The target was the HTH-type transcriptional regulator SinR from Eubacteriales.

Target sequence: MPTYTGDMIRKYRTEKGLTQKKLGELCGIADSNIRKYESGNQNPKIETLQKIADALDIPVNRLLAGKIISRDELKEKLSEYGLTHLVPDTEEERTVLENCKKLNETGKKEAAKRVEELTHLEKYTK

Starting binder sequence: SSISELLDYVFEVILPQLQDLVEELGIPLSEIAIRALAYVVLAEKMKQYFDEDPDDPEAYRKMKEQEAEGKKILDKVAKEIKKEQKKLKNQ

Backbone model:
């Protein structure tokens, strides 16, 4: 699976006109390992990543951290703390929460009351 | 150290992504809770870059300490939310 780090190593290496072999020579790293890092088949350790960044003449931070966390990953992290219910499960729940954000405190209290009233109706509950 | 600076950088990438997701989804988490979550996420994402015997053990130790403190904060937040929900249910 491609990784952000691997993609950025390839990007900056090719921009400098370096082969994988030449980059490996500059880093003291076998070209087969450079190939594995670029493909995402192996992740370089932090010290190795620094050597690669130095050879490419870039700050190491350019090789790290694109999009780190997704909606699903956030749901999973919150579930570890019993907080999954804070993440809306449906479009309807999301819409209710978005509309509540538009309300002042008095409006929020009224909205909460109306939603509670729905829970007293057997046809809307289990 | 350069590793400590890198960890700070990655944290500053994680934090706004979490803030944006929390806002988008309407999740009622405080800034303290969001930052605590960011430290937990940082440790999880960065563990793949450290050996079992890291060359910069102080940076690794600091990351693990921040993760542990973040977990304690999240546990406390979860308890308070459950307590608040229980009070509302009993009204």
């Amino acid at each position: 699976m491609p990784t952000y780090t691997g993609d950025m190593i390839r990007k900056y290496r090719t921009e400098k006109g370096l082969t994988q072999k030449k980059l490996g020579e500059l880093c003291g790293i076998a070209d087969s390992n450079i190939r594995k890092y670029e493909s995402g088949n192996q992740n370089p350790k932090i010290e190795t990543l620094q050597k690669i960044a130095d050879a490419l003449d870039i700050p190491v931070n350019r090789l790290l951290a694109g999009k780190i966390i997704s909606r699903d990953e956030l749901k999973e992290k919150l579930s570890e703390y019993g907080l999954t219910h804070l993440v809306p499960d449906t479009e309807e729940e999301r819409t209710v929460l978005e509309n509540c954000k538009k309300l002042n405190e008095t409006g929020k209290k009224e909205a909460a009351k109306r939603v509670e009233e729905l829970t007293h109706l057997e046809k809307y509950t289990k | 150290s350069s590793i400590s600076e890198l960890l700070d950088y990655v944290f500053e990438v994680i934090l706004p992504q979490l803030q944006d997701l929390v806002e988008e989804l309407g999740i009622p988490l405080s800034e303290i809770a969001i930052r605590a979550l960011a430290y937990v996420v940082l440790a999880e994402k960065m563990k793949q870059y450290f050996d079992e015997d890291p060359d910069d053990p102080e940076a690794y130790r600091k990351m693990k300490e921040q993760e542990a403190e973040g977990k304690k904060i999240l546990d406390k937040v979860a308890k308070e939310i459950k307590k608040e929900q229980k009070k509302l249910k009993n009204q």

All structures and binding outcomes here were predicted computationally, and none was measured in an experiment.

The first mutant, P28N, ranked about level with the starting design, which remained the running best. In the loop after the binder's first helix, proline had rested against target L86, whereas asparagine only grazed it. Binder I27 also lost L86, while binder L25 picked up target K75, possibly offsetting the loss.

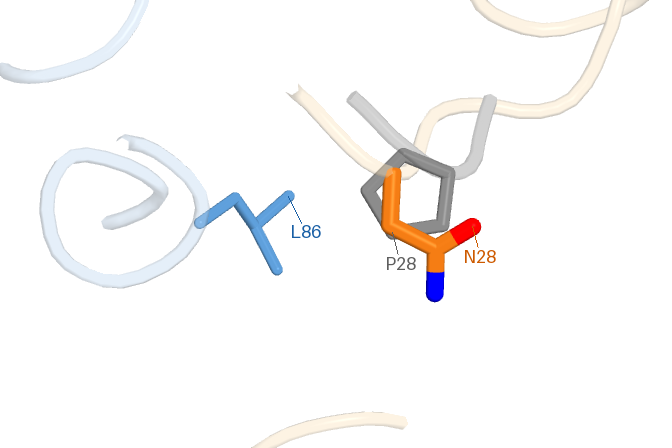
P28N beside target L86, with the old side chain in gray, the new one in orange and the target in blue. The close-ups each come from a single predicted structure, whose polar contacts are dashed; the text follows the consensus of the predictions, so the two can differ.

Combining L25K, D55E and Q85S made the modelled interaction far weaker. In the running best, L25 on helix 1 lay against target R71, loop residue D55 sat near the like charge of target E47, and Q85 on helix 3 brushed target H85. The mutant could not be placed reliably on the target, so no single replacement could be blamed.

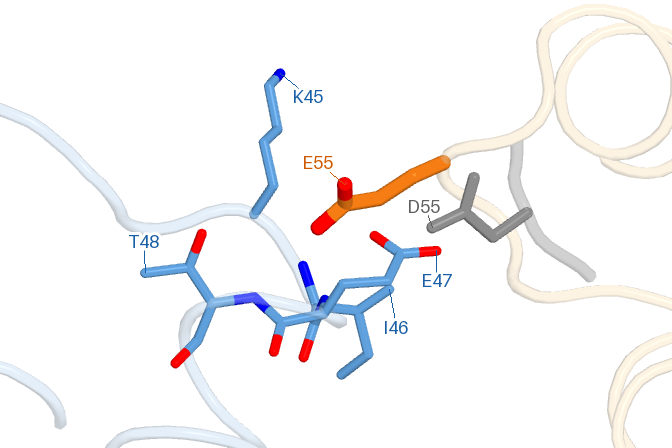
D55E overlaid on the earlier design's pose, with target K45, I46, E47 and T48.

S30V was predicted to destabilize the complex severely. This binder loop serine had made no consistent contact with the target, and the valine mutant had no dependable binding arrangement. The contacts did not explain the result, although a branched side chain may have suited the loop's shape poorly.

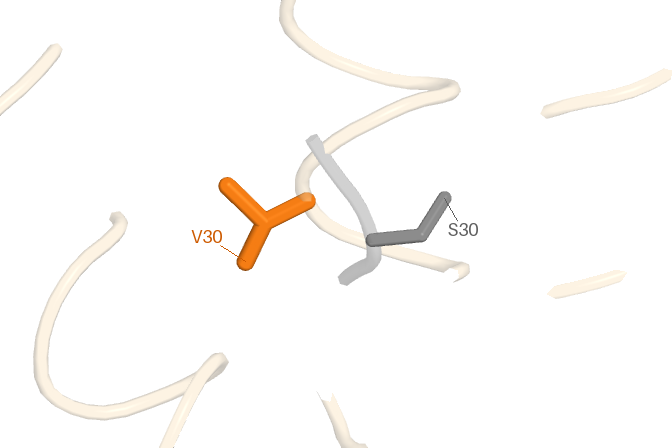
S30V overlaid on the earlier design's pose, with no target residue near enough to draw.

With I14Y and L74I, the modelled interaction was essentially unchanged, and neither was kept. Tyrosine on helix 1 met target I68 as isoleucine had, and the new isoleucine on helix 3 preserved the contact with target Y81. Binder K82 gained a hydrogen bond to the Y81 backbone, while binder Q17 lost its bond to the backbone of target I69.

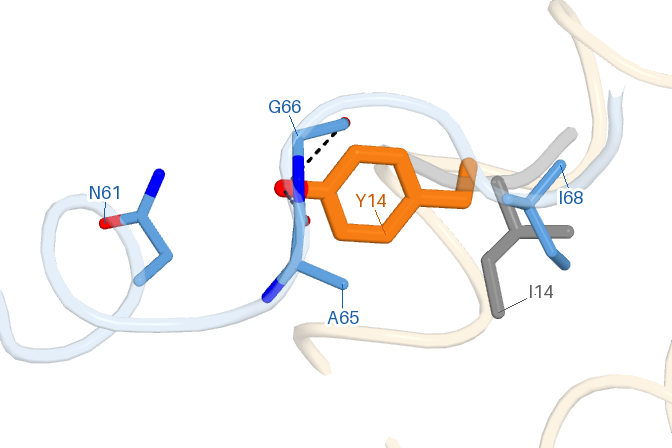
I14Y among target N61, A65, G66 and I68.

The mutant carrying L6Y and Y49F ranked lower than the running best. On helix 1, L6 had nestled among target I46, V60, N61 and L64, but tyrosine reached only I46 and L64. On helix 2, Y49 had hydrogen-bonded to target T5, formed a backbone hydrogen bond with target I46 and lain against I46, L49 and L64. Phenylalanine held none of these contacts steadily. Either replacement could have disturbed this shared, largely hydrophobic patch.

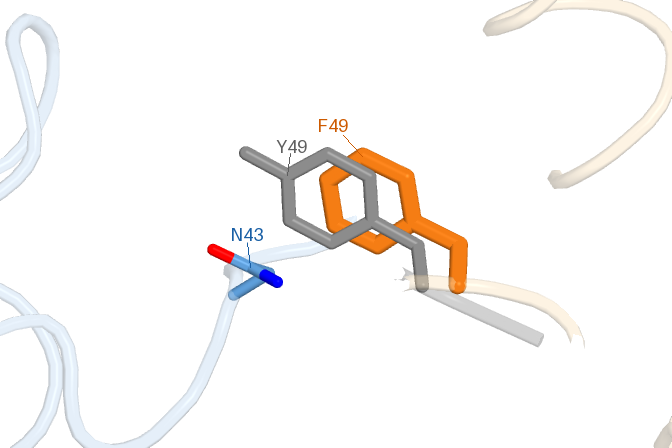
Y49F and target N43, with the old binder overlaid on the new pose.

E44W with L74F left the ranking about where it was, and the pair was set aside. Tryptophan on helix 2 traded a salt bridge with target K77 for packing against E73, E76 and K77. Phenylalanine on helix 3 extended beyond target Y81 to L78 and L83, but binder I27 lost target L78 and V87. The gains and losses may have cancelled.

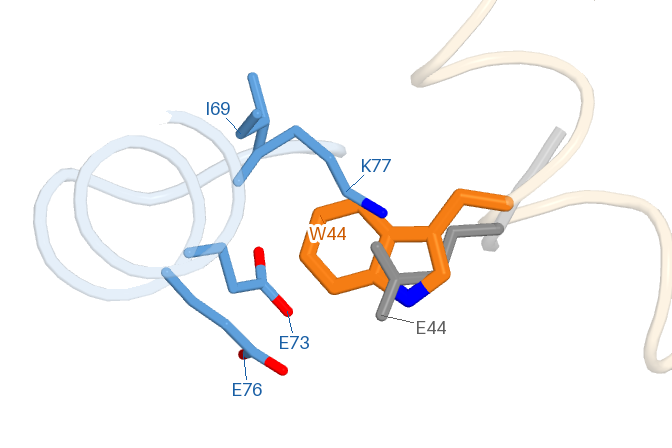
E44W with target I69, E73, E76 and K77.

P57D and A78Y together were predicted neither to stabilize nor to destabilize the complex appreciably, so the running best stood. Both lay on helix 3, where position 57 had no lasting target contact in either form. Tyrosine retained alanine's contact with target L83 and added G82, suggesting room for a ring but little reward for it.

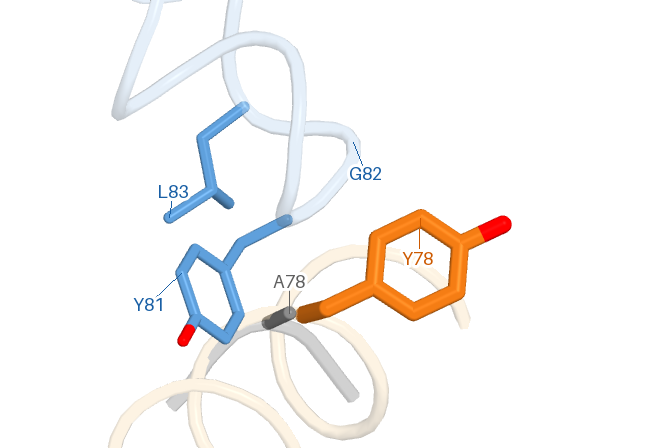
A78Y next to target Y81, G82 and L83.

K82Y also ranked alongside the starting design and was not adopted. Neither lysine nor tyrosine at this helix 3 position engaged the target consistently, which fitted the neutral result.

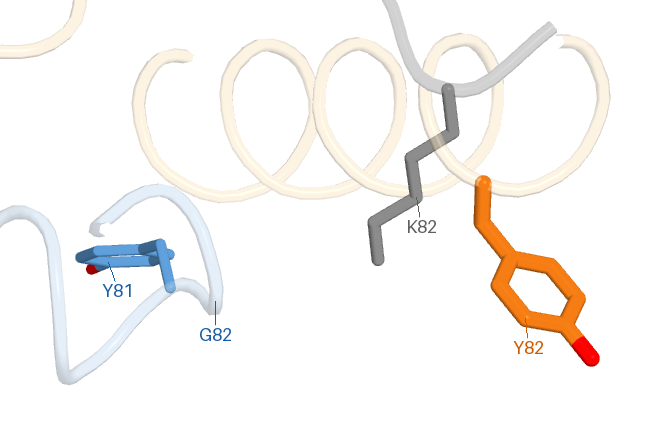
K82Y with target Y81 and G82.

The modelled interaction grew stronger with Y9E, E23G and K45Y, and this mutant became the running best. On helix 1, E9 hydrogen-bonded to target N61 where tyrosine had simply packed, and the G23 backbone bonded to target K101 where glutamate had made no regular contact. On helix 2, K45 had formed a salt bridge with target E73 and a hydrogen bond to the I68 backbone. Tyrosine still lay against I68 but bonded to the backbone of target L64 instead. A ring tipped with a hydroxyl plausibly suited this mix of nonpolar surface and exposed backbone, though the credit could not be divided among the replacements.

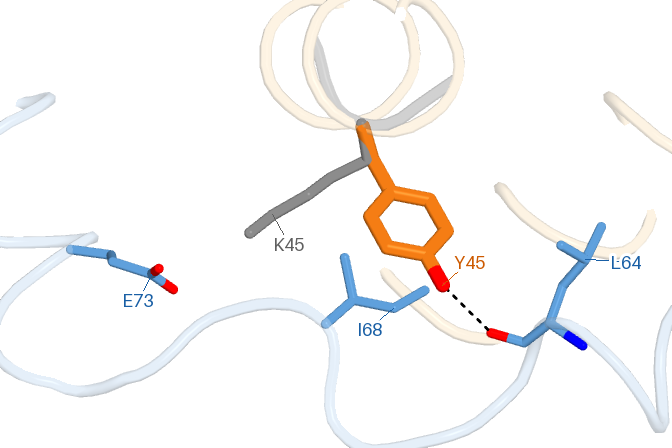
K45Y with target L64, I68 and E73.

Y49F on its own was predicted to stabilize the complex further and was carried forward. Removing the hydroxyl on helix 2 cost the hydrogen bond to target T5, but the ring stayed against target I46, L49 and L64, and the backbone bond to I46 survived. Hydrophobic packing therefore seemed to matter more here than the hydroxyl. This cast suspicion on L6Y in the earlier pairing, although the surrounding binder sequence had also changed since then.

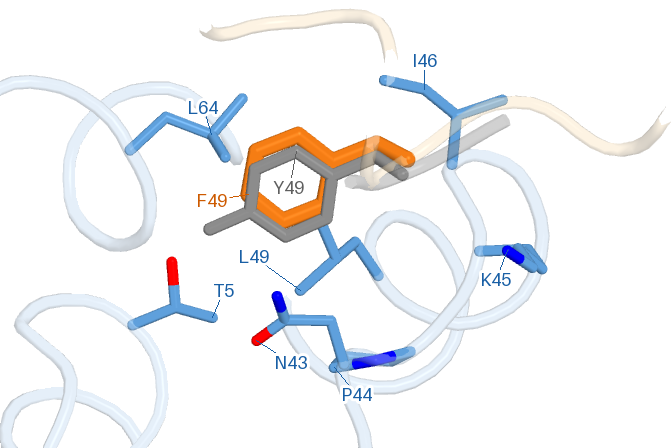
Y49F with nearby target residues, including T5, N43, I46, L49 and L64.

Making L37W weakened the modelled interaction. Leucine on helix 2 had touched target K77, and tryptophan spread across L74, K77 and L78. Elsewhere, some contacts were added, but binder L29 lost target L86 and binder K71 lost target Y81. The bulky ring may have gained its own contacts at the expense of the surrounding fit.

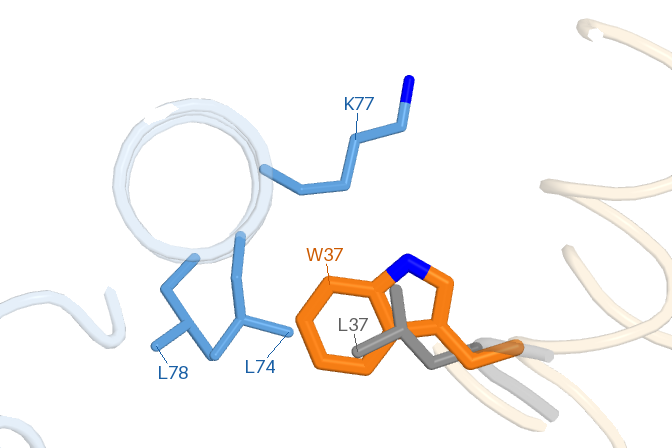
L37W beside target L74, K77 and L78.

The Q17W and F49I mutant ranked far below the running best. On helix 1, Q17 had hydrogen-bonded to the backbone of target G66, I68 and I69, while tryptophan merely lay along G66, K67 and I68. On helix 2, isoleucine gave up phenylalanine's hydrophobic patch and backbone bond, only skimming target P44. Binder L6 and E9 also lost target N61. Both replacements removed plausible anchors, and their effects could not be separated.

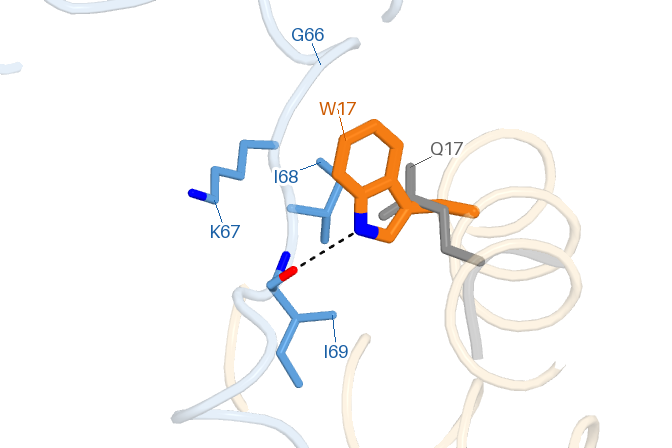
Q17W along target G66, K67, I68 and I69.

L6I, I14V and V40I made no appreciable difference to predicted stability and were not retained. On helix 1, I6 kept target I46 and V60 but exchanged N61 and L64 for Q50, and V14 still reached target I68. On helix 2, I40 settled against target K77 and Y81, which valine had scarcely reached. These conservative hydrophobic replacements appeared tolerable as a group, even though binder E9 lost its hydrogen bond to N61.

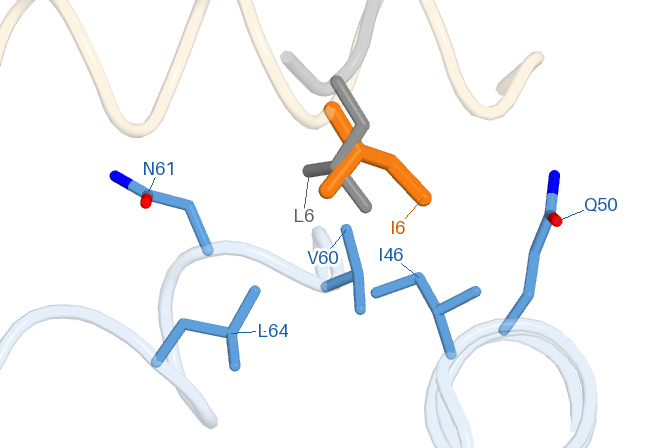
L6I among target I46, Q50, V60, N61 and L64.

Pairing I32T with V41I on helix 2 gave a similar rank, leaving the running best in place. Position 32 had no persistent target contact before or after. Isoleucine at 41 kept valine's contact with target I69 and added K77, but losses elsewhere, including the salt bridge from binder E24 to target R71, may have balanced that gain.

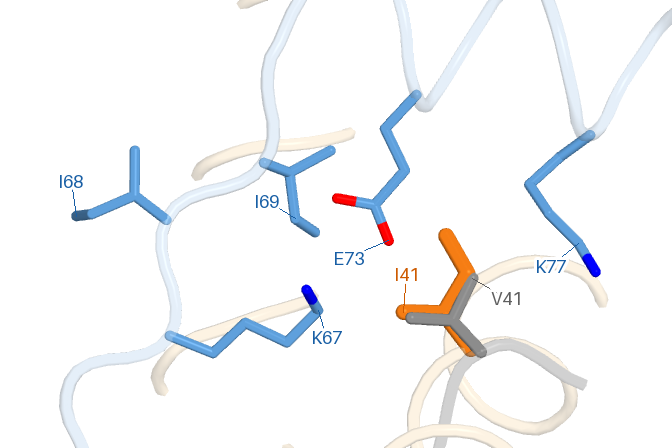
V41I with target K67, I68, I69, E73 and K77.

G26E with P54S ranked higher, and both loop replacements entered the running best. Glycine had been at the fringe of target L86, L97 and K101, and glutamate was similarly marginal to L86 and P88. Serine brushed target E47, where proline had made no steady contact. Nearby, binder D55 gained a backbone hydrogen bond to E47 as binder D51 lost target K45. Removing proline might have let that loop adjust, but the sparse direct contacts did not establish which replacement helped.

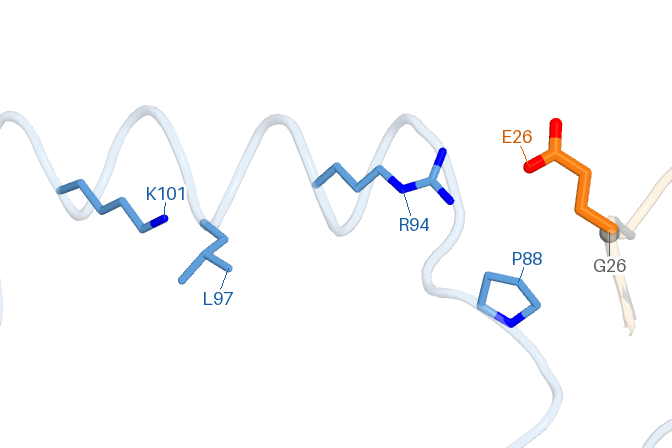
G26E with target P88, R94, L97 and K101.

Q17F was predicted to destabilize the complex greatly. Phenylalanine on helix 1 lay against target K67 and I69 but could not reproduce glutamine's hydrogen bonds to the backbone of G66, I68 and I69. Binder L18 and L21 also lost I69. Consistent with the earlier mutant containing Q17W, this suggested that aromatic packing could not substitute for an amide able to both donate and accept hydrogen bonds along the target loop.

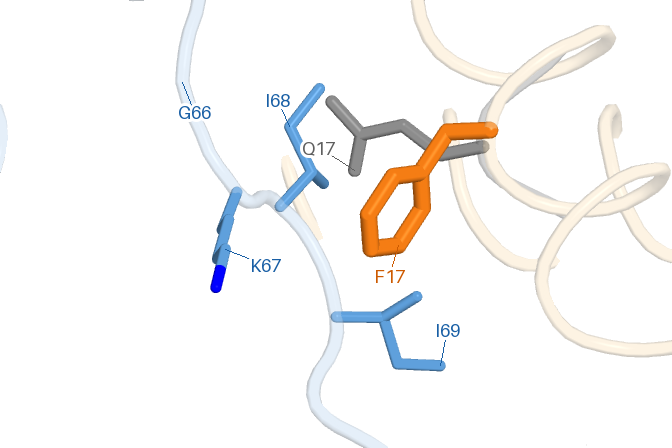
Q17F along target G66, K67, I68 and I69.

The modelled interaction held roughly steady with I3V and D75K, and the running best was retained. The shorter valine on helix 1 drew back from target I46, while lysine on helix 3 rested against target Y81, which aspartate had hardly reached. Binder F49 also lost its packing against I46. The modest gain may have offset the losses.

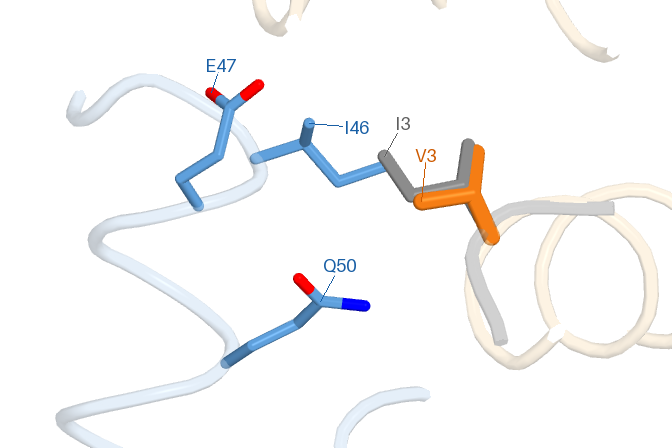
I3V near target I46, E47 and Q50.

S2T, L21K and E24R, all on helix 1, together ranked much lower. Position 2 had no regular target contact in either form. Binder L21 had fitted against target I69, R71 and L74, and binder E24 had formed a salt bridge with R71. Neither new side chain maintained a target contact, and the binder adopted a different pose. Placing positive charges at a hydrophobic contact and beside R71 was a likely cause, though neither replacement was tested alone.

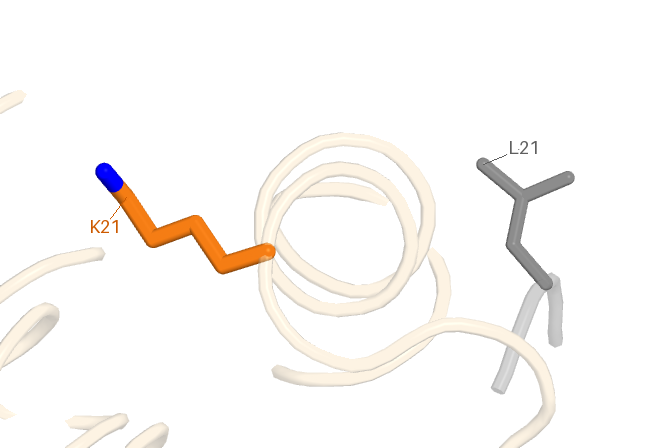
L21K with the old binder overlaid on the new pose and no target residue near enough to draw.

The best design overall was the mutant that added G26E and P54S to Y9E, E23G, K45Y and Y49F. It ranked far higher than the starting design, and its interface was predicted with confidence.

Final binder sequence: SSISELLDEVFEVILPQLQDLVGELEIPLSEIAIRALAYVVLAEYMKQFFDEDSDDPEAYRKMKEQEAEGKKILDKVAKEIKKEQKKLKNQ

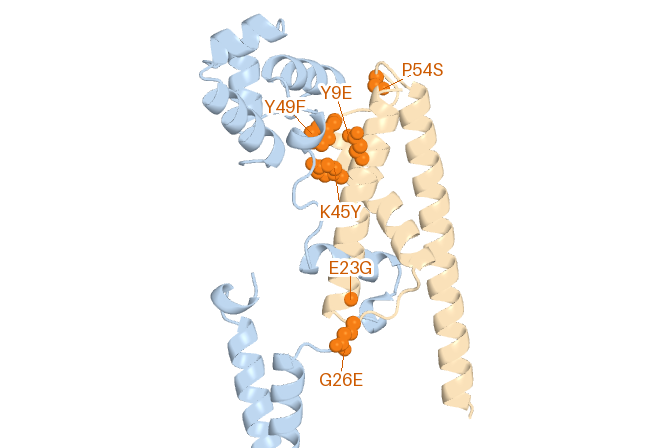
The whole final complex, with the target in pale blue, the binder in pale orange and side chains that differ from the start as orange spheres.

Against SinR, the predictions favored hydrogen bonds to exposed target backbone, surrounded by well-fitted hydrophobic side chains. Binder Q17 was the clearest polar anchor, bonding to target G66, I68 and I69, with binder I14, L18, L21 and V41 packed around I68 and I69. The target patch formed by I46, L49, V60 and L64 suited an aliphatic residue at binder position 6 and an aromatic ring at 49, where phenylalanine outranked tyrosine. Binder Y45 and E9 added hydrogen bonds to target L64 and N61, respectively, although their benefit was seen only as a group with G23, just as E26 and S54 were favored only as a pair.

Elsewhere, the favored design kept acidic side chains at binder positions 24 and 44, opposite target R71 and K77. Nonpolar binder residues 27 to 29, 74, 78 and 81 covered the target surface around L78, Y81, L83 and L86, where larger rings at 74 or 78 brought no evident gain.

The predictions argued against aromatic residues at binder position 17, tryptophan at 37 and valine at 30. On the less direct evidence of combined replacements, they also disfavored tyrosine at 6, isoleucine at 49, and positive charges at 21, 24 and 25 near target R71.